# Mutating a minibinder against a *Corynebacterium bovis* UPF0102 protein

The target was UPF0102 protein FHU32_001490 from *Corynebacterium bovis*.

Target sequence: MDTCEIGRFGEDIAAAYLEARGYEVVDRNVRACGGEVDLVATVGAGGAAGGPTGDGPRDVVFVEVKYRSSDAMGVGAEAVTATKLRTVSRVGGAWLAAHPEIRPRAVRIDVIDITGGEVTHYRDVTR

Starting binder sequence: QGYIERVPSGLLVVRLPNIIFVAEMPKDPKDRERKARVRDFKTHRSATATLIQDPKDPNVYDVTLKIKLREDSDDPDDVEVRRYRLRIRQ

Predicted starting complex, target first:
Amino acid sequence: MDTCEIGRFGEDIAAAYLEARGYEVVDRNVRACGGEVDLVATVGAGGAAGGPTGDGPRDVVFVEVKYRSSDAMGVGAEAVTATKLRTVSRVGGAWLAAHPEIRPRAVRIDVIDITGGEVTHYRDVTR
Amino acid sequence: QGYIERVPSGLLVVRLPNIIFVAEMPKDPKDRERKARVRDFKTHRSATATLIQDPKDPNVYDVTLKIKLREDSDDPDDVEVRRYRLRIRQ
Repeated sequence: MDTCEIGRFGEDIAAAYLEARGYEVVDRNVRACGGEVDLVATVGAGGAAGGPTGDGPRDVVFVEVKYRSSDAMGVGAEAVTATKLRTVSRVGGAWLAAHPEIRPRAVRIDVIDITGGEVTHYRDVTR
Repeated sequence: QGYIERVPSGLLVVRLPNIIFVAEMPKDPKDRERKARVRDFKTHRSATATLIQDPKDPNVYDVTLKIKLREDSDDPDDVEVRRYRLRIRQ
């Protein structure tokens, strides 16, 4: 399995993980401004509250997917670098400008780490 | 030790020790069989999975993994076989 197939494998897992948890994946592999964002998802701000979600405002989530083997010493989550966060923010801004129909209530950056068969979702990593 | 998560799109996420993969809905909804390509996170070996839905309990799947013993082998019998009976969790 080549590097491109491995990357899509991790992104497919992350997308399915998010959709099982109430997110909607709306774009993938976004390239802009010399950078890339792995997934773009939305989630309803009050969607779990026992009523229909309707057309209410949604949060937009830019997602970095990390897919790592368990064969390295010290297997576990690795923080996303400040440089990568700036890149994701820049590409995310370009994506929002290209999708004016999307009116997000809030925008955040998440990381999904798939290491050794474990999926860990780090929410709002810029905070 | 393992289980299956169903997502709204109809995909199944199968979780086992050191293995996680996605199986798509069959084209015919009455077909009880799904297939998937799998990678073992611990050994990095490629595998194929066959999921067969239990005819009496739609939340149960028999999962068979055929894991390549050598990545460059063309021999379909050059595999390690692992079998599981897994349930969809809600």

Every structure and binding effect described here was computed, not measured.

## 1. Arg39→Leu

The first mutation replaced Arg39 on strand 4 of the starting binder, which had no reliably modelled position on the target. Its predicted effect was to weaken binding. The mutant could not be placed either, so no contacts explained the loss.

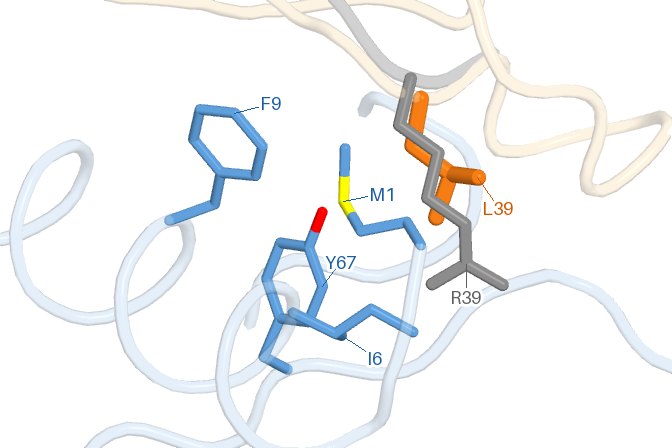
Arg39→Leu, with the old side chain gray, the new one orange, and target Met1, Ile6, Phe9 and Tyr67 blue. In every panel, a dashed line is a polar contact in that particular model; the discussion ignores those that don't recur across predictions.

## 2. Ser9→Ala

Binder Ser9 lay in a loop, its partners unknown. Alanine was flagged for a predicted affinity loss and dropped. The binding mode remained uncertain, as did the cause.

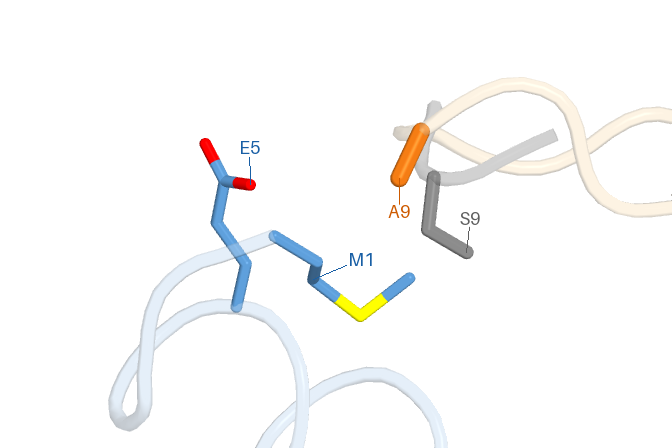
Ser9→Ala with target Met1 and Glu5, the old binder overlaid on the new pose.

## 3. Glu5→Ala, Pro8→Lys, Arg39→Thr

These mutations altered the binder's strand 1, a loop and strand 4, at positions without established contacts. Had they been adopted, the target would have been held more weakly, by prediction. No trustworthy complex emerged, and no single mutation could be blamed.

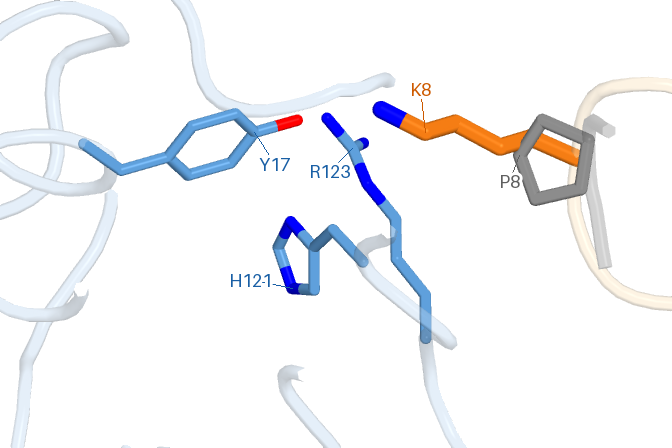
Pro8→Lys with target Tyr17, His121 and Arg123, the old binder overlaid on the new pose.

## 4. Val7→Leu

Binder Val7, on strand 1, likewise had no assignable partners. With leucine installed, the model predicted an inferior binder, again without a dependable structure to interpret. The starting design remained the parent sequence.

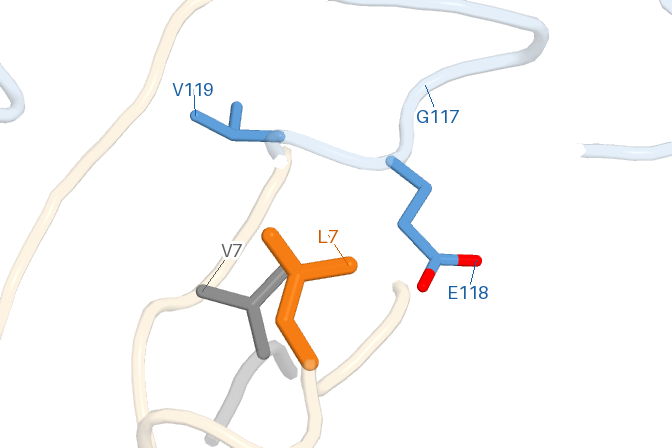
Val7→Leu with target Gly117, Glu118 and Val119, the old binder overlaid on the new pose.

## 5. Leu11→Lys

This mutation put a positive charge on binder strand 2, where Leu11 had no known contacts. According to the model, it enhanced binding. The binder now docked credibly, with Lys11 forming a salt bridge to target Glu19, a pairing that may have helped orient it. This mutant became the parent sequence.

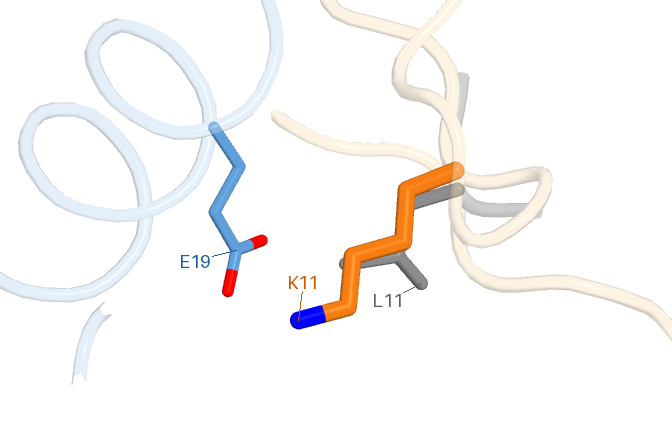
Leu11→Lys with target Glu19.

## 6. Val7→Ser

In the new parent sequence, Val7 rested against Ala16 and Glu19 on a target helix. The serine mutant was predicted to perform far worse. Its placement became unreliable, suggesting that a small polar side chain could not replace valine's nonpolar packing.

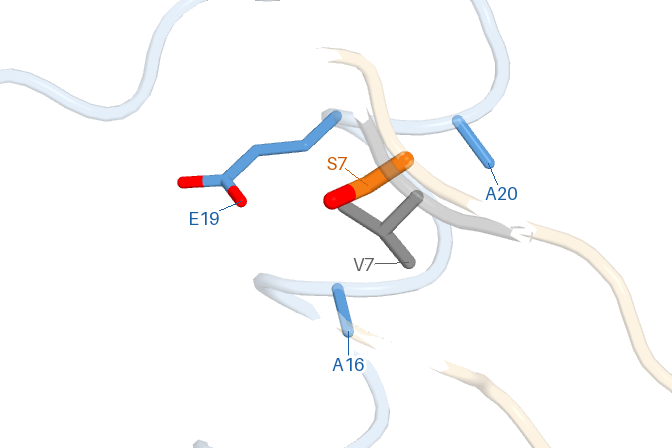
Val7→Ser with target Ala16, Glu19 and Ala20.

## 7. Phe41→Gln

Binder loop residue Phe41 lay against target Tyr67, Arg68, Ile114, Gly116 and Gly117, and shared a backbone hydrogen bond with target Ser70. What glutamine did to predicted binding was strengthen it greatly, and it was kept.

Gln41 nestled against target Tyr67, Ile114, Thr115 and Gly116 and hydrogen-bonded to the backbones of Arg68, Ile114, Gly116 and Gly117. Its amide probably satisfied polar groups that a phenyl ring could only cover. Elsewhere, binder Asn18 gained a backbone hydrogen bond with target Gly116, while binder Arg39 and Lys42 settled against target Ile6 and Ser70, respectively.

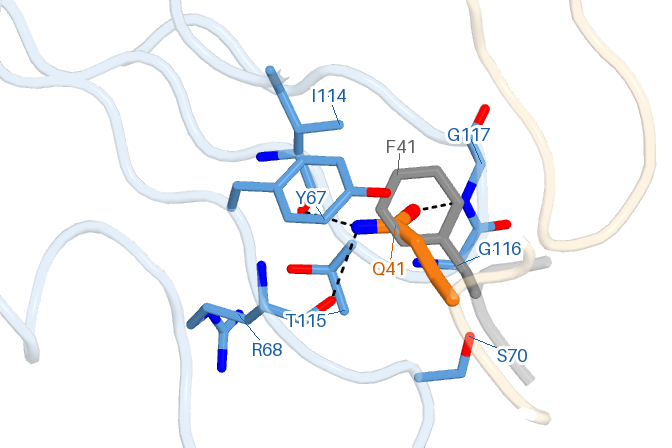
Phe41→Gln with target Tyr67, Arg68, Ser70 and Ile114 through Gly117.

## 8. Arg37→Asn

Arg37, on binder strand 4, only grazed target Met1, Glu5 and Phe9. Asparagine registered as roughly neutral for predicted affinity and was not kept. It retained only a faint contact with target Phe9, so arginine had probably contributed little here.

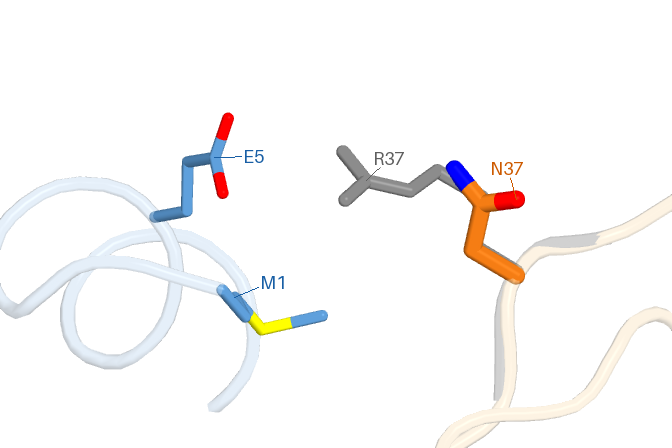
Arg37→Asn with target Met1 and Glu5.

## 9. Ile19→Lys

Ile19, on binder strand 3, just reached target Gly117. With lysine there, the target was expected to be held about equally tightly. Lysine made the same marginal contact, suggesting a tolerant position. The parent sequence kept isoleucine.

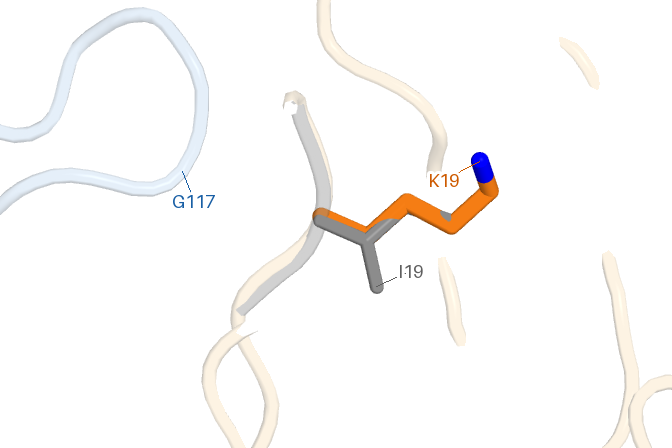
Ile19→Lys with target Gly117.

## 10. Val7→Gly, Arg15→His, Leu65→Val

Binder Val7 contacted target Ala16 and Glu19. On binder strand 2, Arg15 formed a salt bridge with target Glu118 but sat near the like-charged target Arg21, while Leu65, on strand 6, made no lasting contact. Together, the mutations gave a far inferior binder in the prediction.

Gly7 merely brushed target Ala20, His15 lacked the salt bridge, and Val65 remained uninvolved. Binder Pro8 gained packing against target Glu19, while binder Lys42 lost its packing against target Ser70. Removing Val7's side chain was a plausible cause, though it was not isolated.

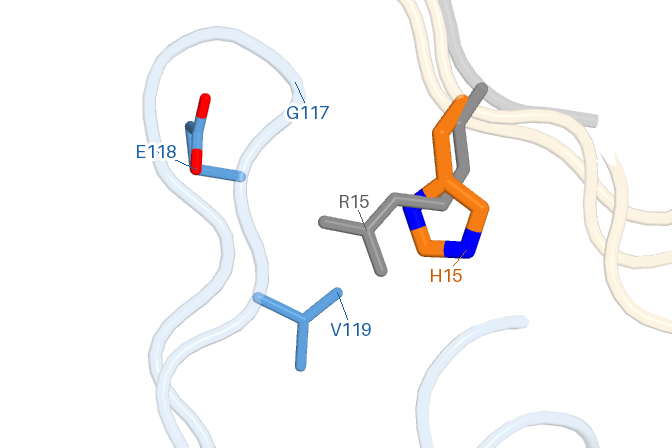
Arg15→His with target Gly117, Glu118 and Val119.

## 11. Val7→Ile, Gln41→Leu, Ser46→Met

In the binder, Val7 leaned on the target helix, Gln41 bonded to the target backbone, and Ser46, on strand 5, skimmed target Met1. From what the model said, the combination sharply diminished binding. No convincing complex remained. Leucine's inability to form side-chain hydrogen bonds was a likely reason, although the other mutations may have contributed.

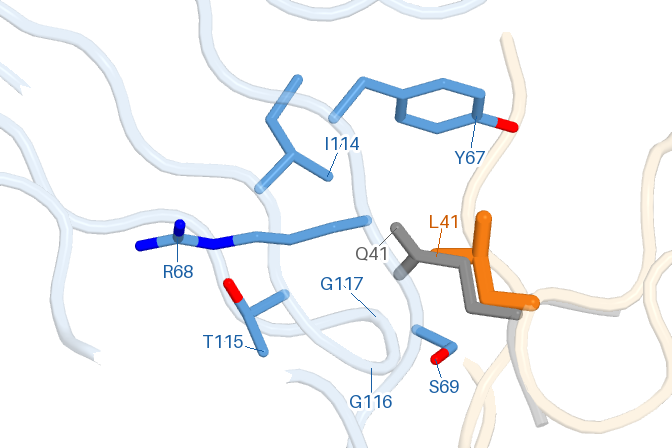
Gln41→Leu with target Tyr67 through Ser69 and Ile114 through Gly117.

## 12. Val22→Arg

Val22, on binder strand 3, sat against target Ile13 and Ala16. In the calculation, the arginine mutant fared far worse than the parent sequence.

Arg22 gained a salt bridge with target Asp12, but lost target Ile13 and approached the positive target Arg28. Binder Phe21 also lost its packing against target Phe9. The new ion pair apparently could not pay for the repulsion and lost hydrophobic contact.

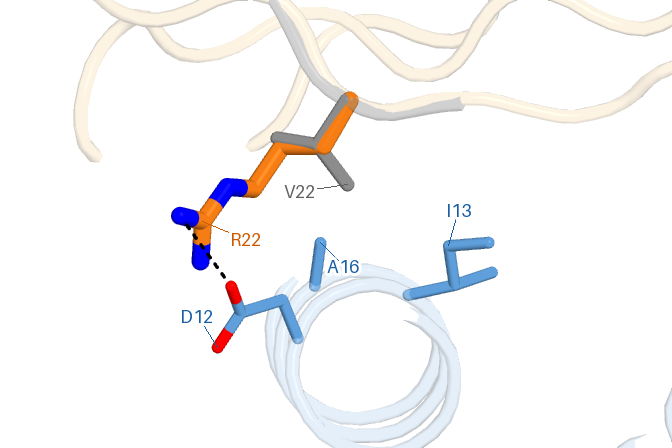
Val22→Arg with target Asp12, Ile13 and Ala16.

## 13. Lys11→Ile, Arg15→His, Ser73→Asp

By now binder Lys11 only lightly touched target Glu19. Binder Arg15 paired with target Glu118, and binder loop residue Ser73 had no stable partner. The three mutations greatly weakened predicted binding. The mutant could not be docked reliably, echoing the earlier designs with a nonpolar residue 11, but that mutation's share was not isolated.

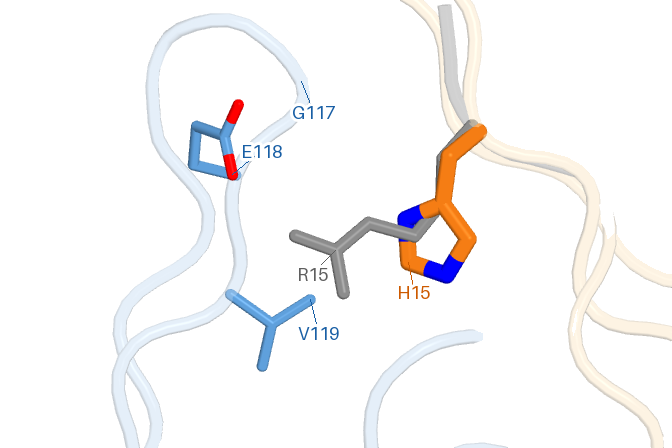
Arg15→His with target Gly117, Glu118 and Val119, the mutant overlaid on the earlier design's pose.

## 14. Pro8→Asn

Binder loop residue Pro8 made glancing contact with target Glu19 and Ala20. Asparagine drew a flag for lower predicted affinity. It made no persistent target contact. Proline's rigidity may have steadied the loop beside Val7, something the contacts alone could not show.

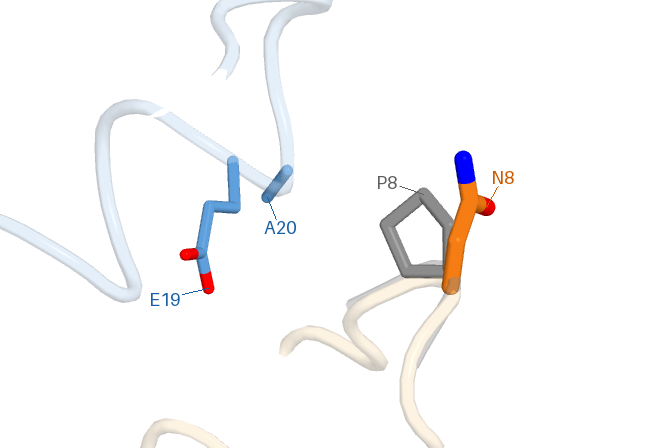
Pro8→Asn with target Glu19 and Ala20.

## 15. Val13→Leu, Arg15→His, Ala47→Gly

On binder strand 2, Val13 contacted target Ala16, and Arg15 lay near target Glu118 and Arg21. Binder Ala47, on strand 5, had no regular partner. With these mutations, the target was predicted to be held more tightly, and all three entered the parent sequence.

Leu13 reached target Tyr17 as well as Ala16, while His15 and Gly47 made no sustained contact. Binder Pro8 settled against target Glu19, and binder Arg37 and Glu71 engaged target Met1, although binder Val22 lost target Ala16. Leucine's longer reach or relief of repulsion from target Arg21 may have helped, but neither was tested alone. Arg15→His had also appeared in two much poorer mutants.

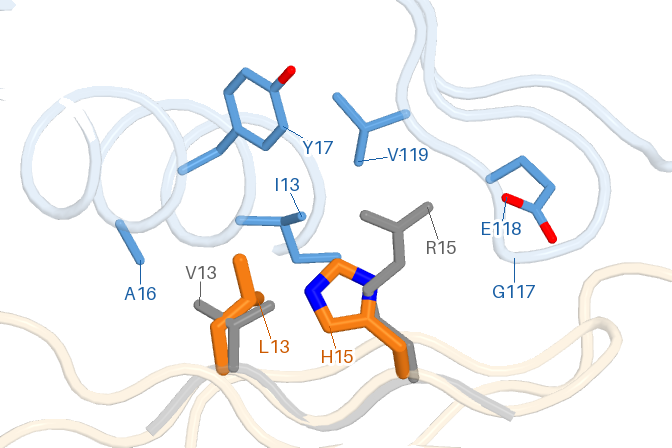
Val13→Leu and Arg15→His with target Ile13, Ala16, Tyr17 and Gly117 through Val119.

## 16. Glu33→Lys, His44→Asn, Pro55→Lys

His44, on binder strand 5, lay against target Ser69 and hydrogen-bonded to it. Binder Glu33, on strand 4, and Pro55, in a loop, made no consistent contact. With the mutations installed, the binder was modelled as about equivalent, and the parent sequence stood. Asn44 scarcely reached Ser69, and binder Arg39 lost its packing against target Met1, suggesting that neither contact was essential.

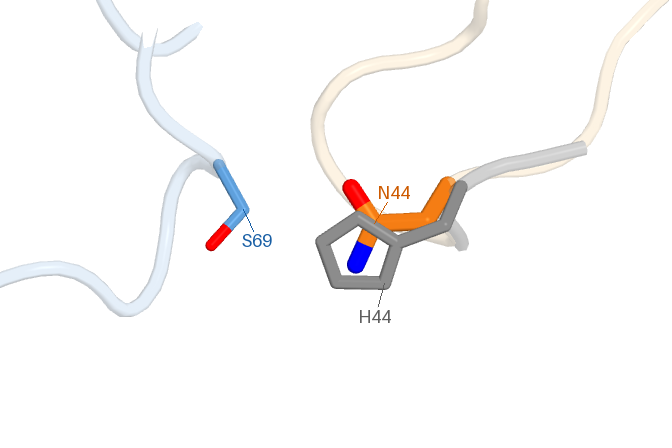
His44→Asn with target Ser69.

## What the predictions favored

The best design was mutant 15, carrying Leu11→Lys, Val13→Leu, Arg15→His, Phe41→Gln and Ala47→Gly. It had a confidently modelled interface and far better predicted binding than the start.

Final binder sequence: QGYIERVPSGKLLVHLPNIIFVAEMPKDPKDRERKARVRDQKTHRSGTATLIQDPKDPNVYDVTLKIKLREDSDDPDDVEVRRYRLRIRQ

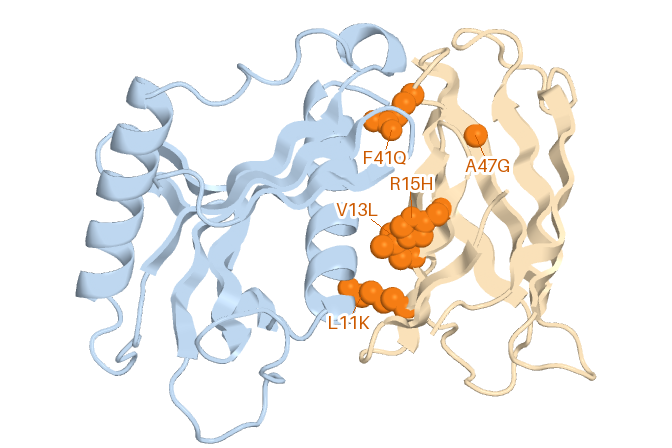
The final complex, with the target pale blue, the binder pale orange, and side chains that differ from the start as orange spheres.

The predictions favored glutamine at binder position 41, bonding to the target backbone at Arg68, Ile114, Gly116 and Gly117. Beside this polar anchor, they favored a nonpolar face: binder Val7, Leu13, Ile20, Phe21 and Val22 covered target Phe9, Ile13, Ala16 and Tyr17. Binder Arg39 lay across target Met1, Ile6, Phe9 and Tyr67, and binder Glu5 paired with target Arg21. Binder Pro8 and Lys11 were worth keeping despite their modest contacts.

Binder positions 19, 37 and 44 tolerated the substitutions tried. The predictions argued against a hydrophobic residue at 41 or 11, against replacing Val7, and against putting arginine into the nonpolar patch at 22, even to gain a salt bridge.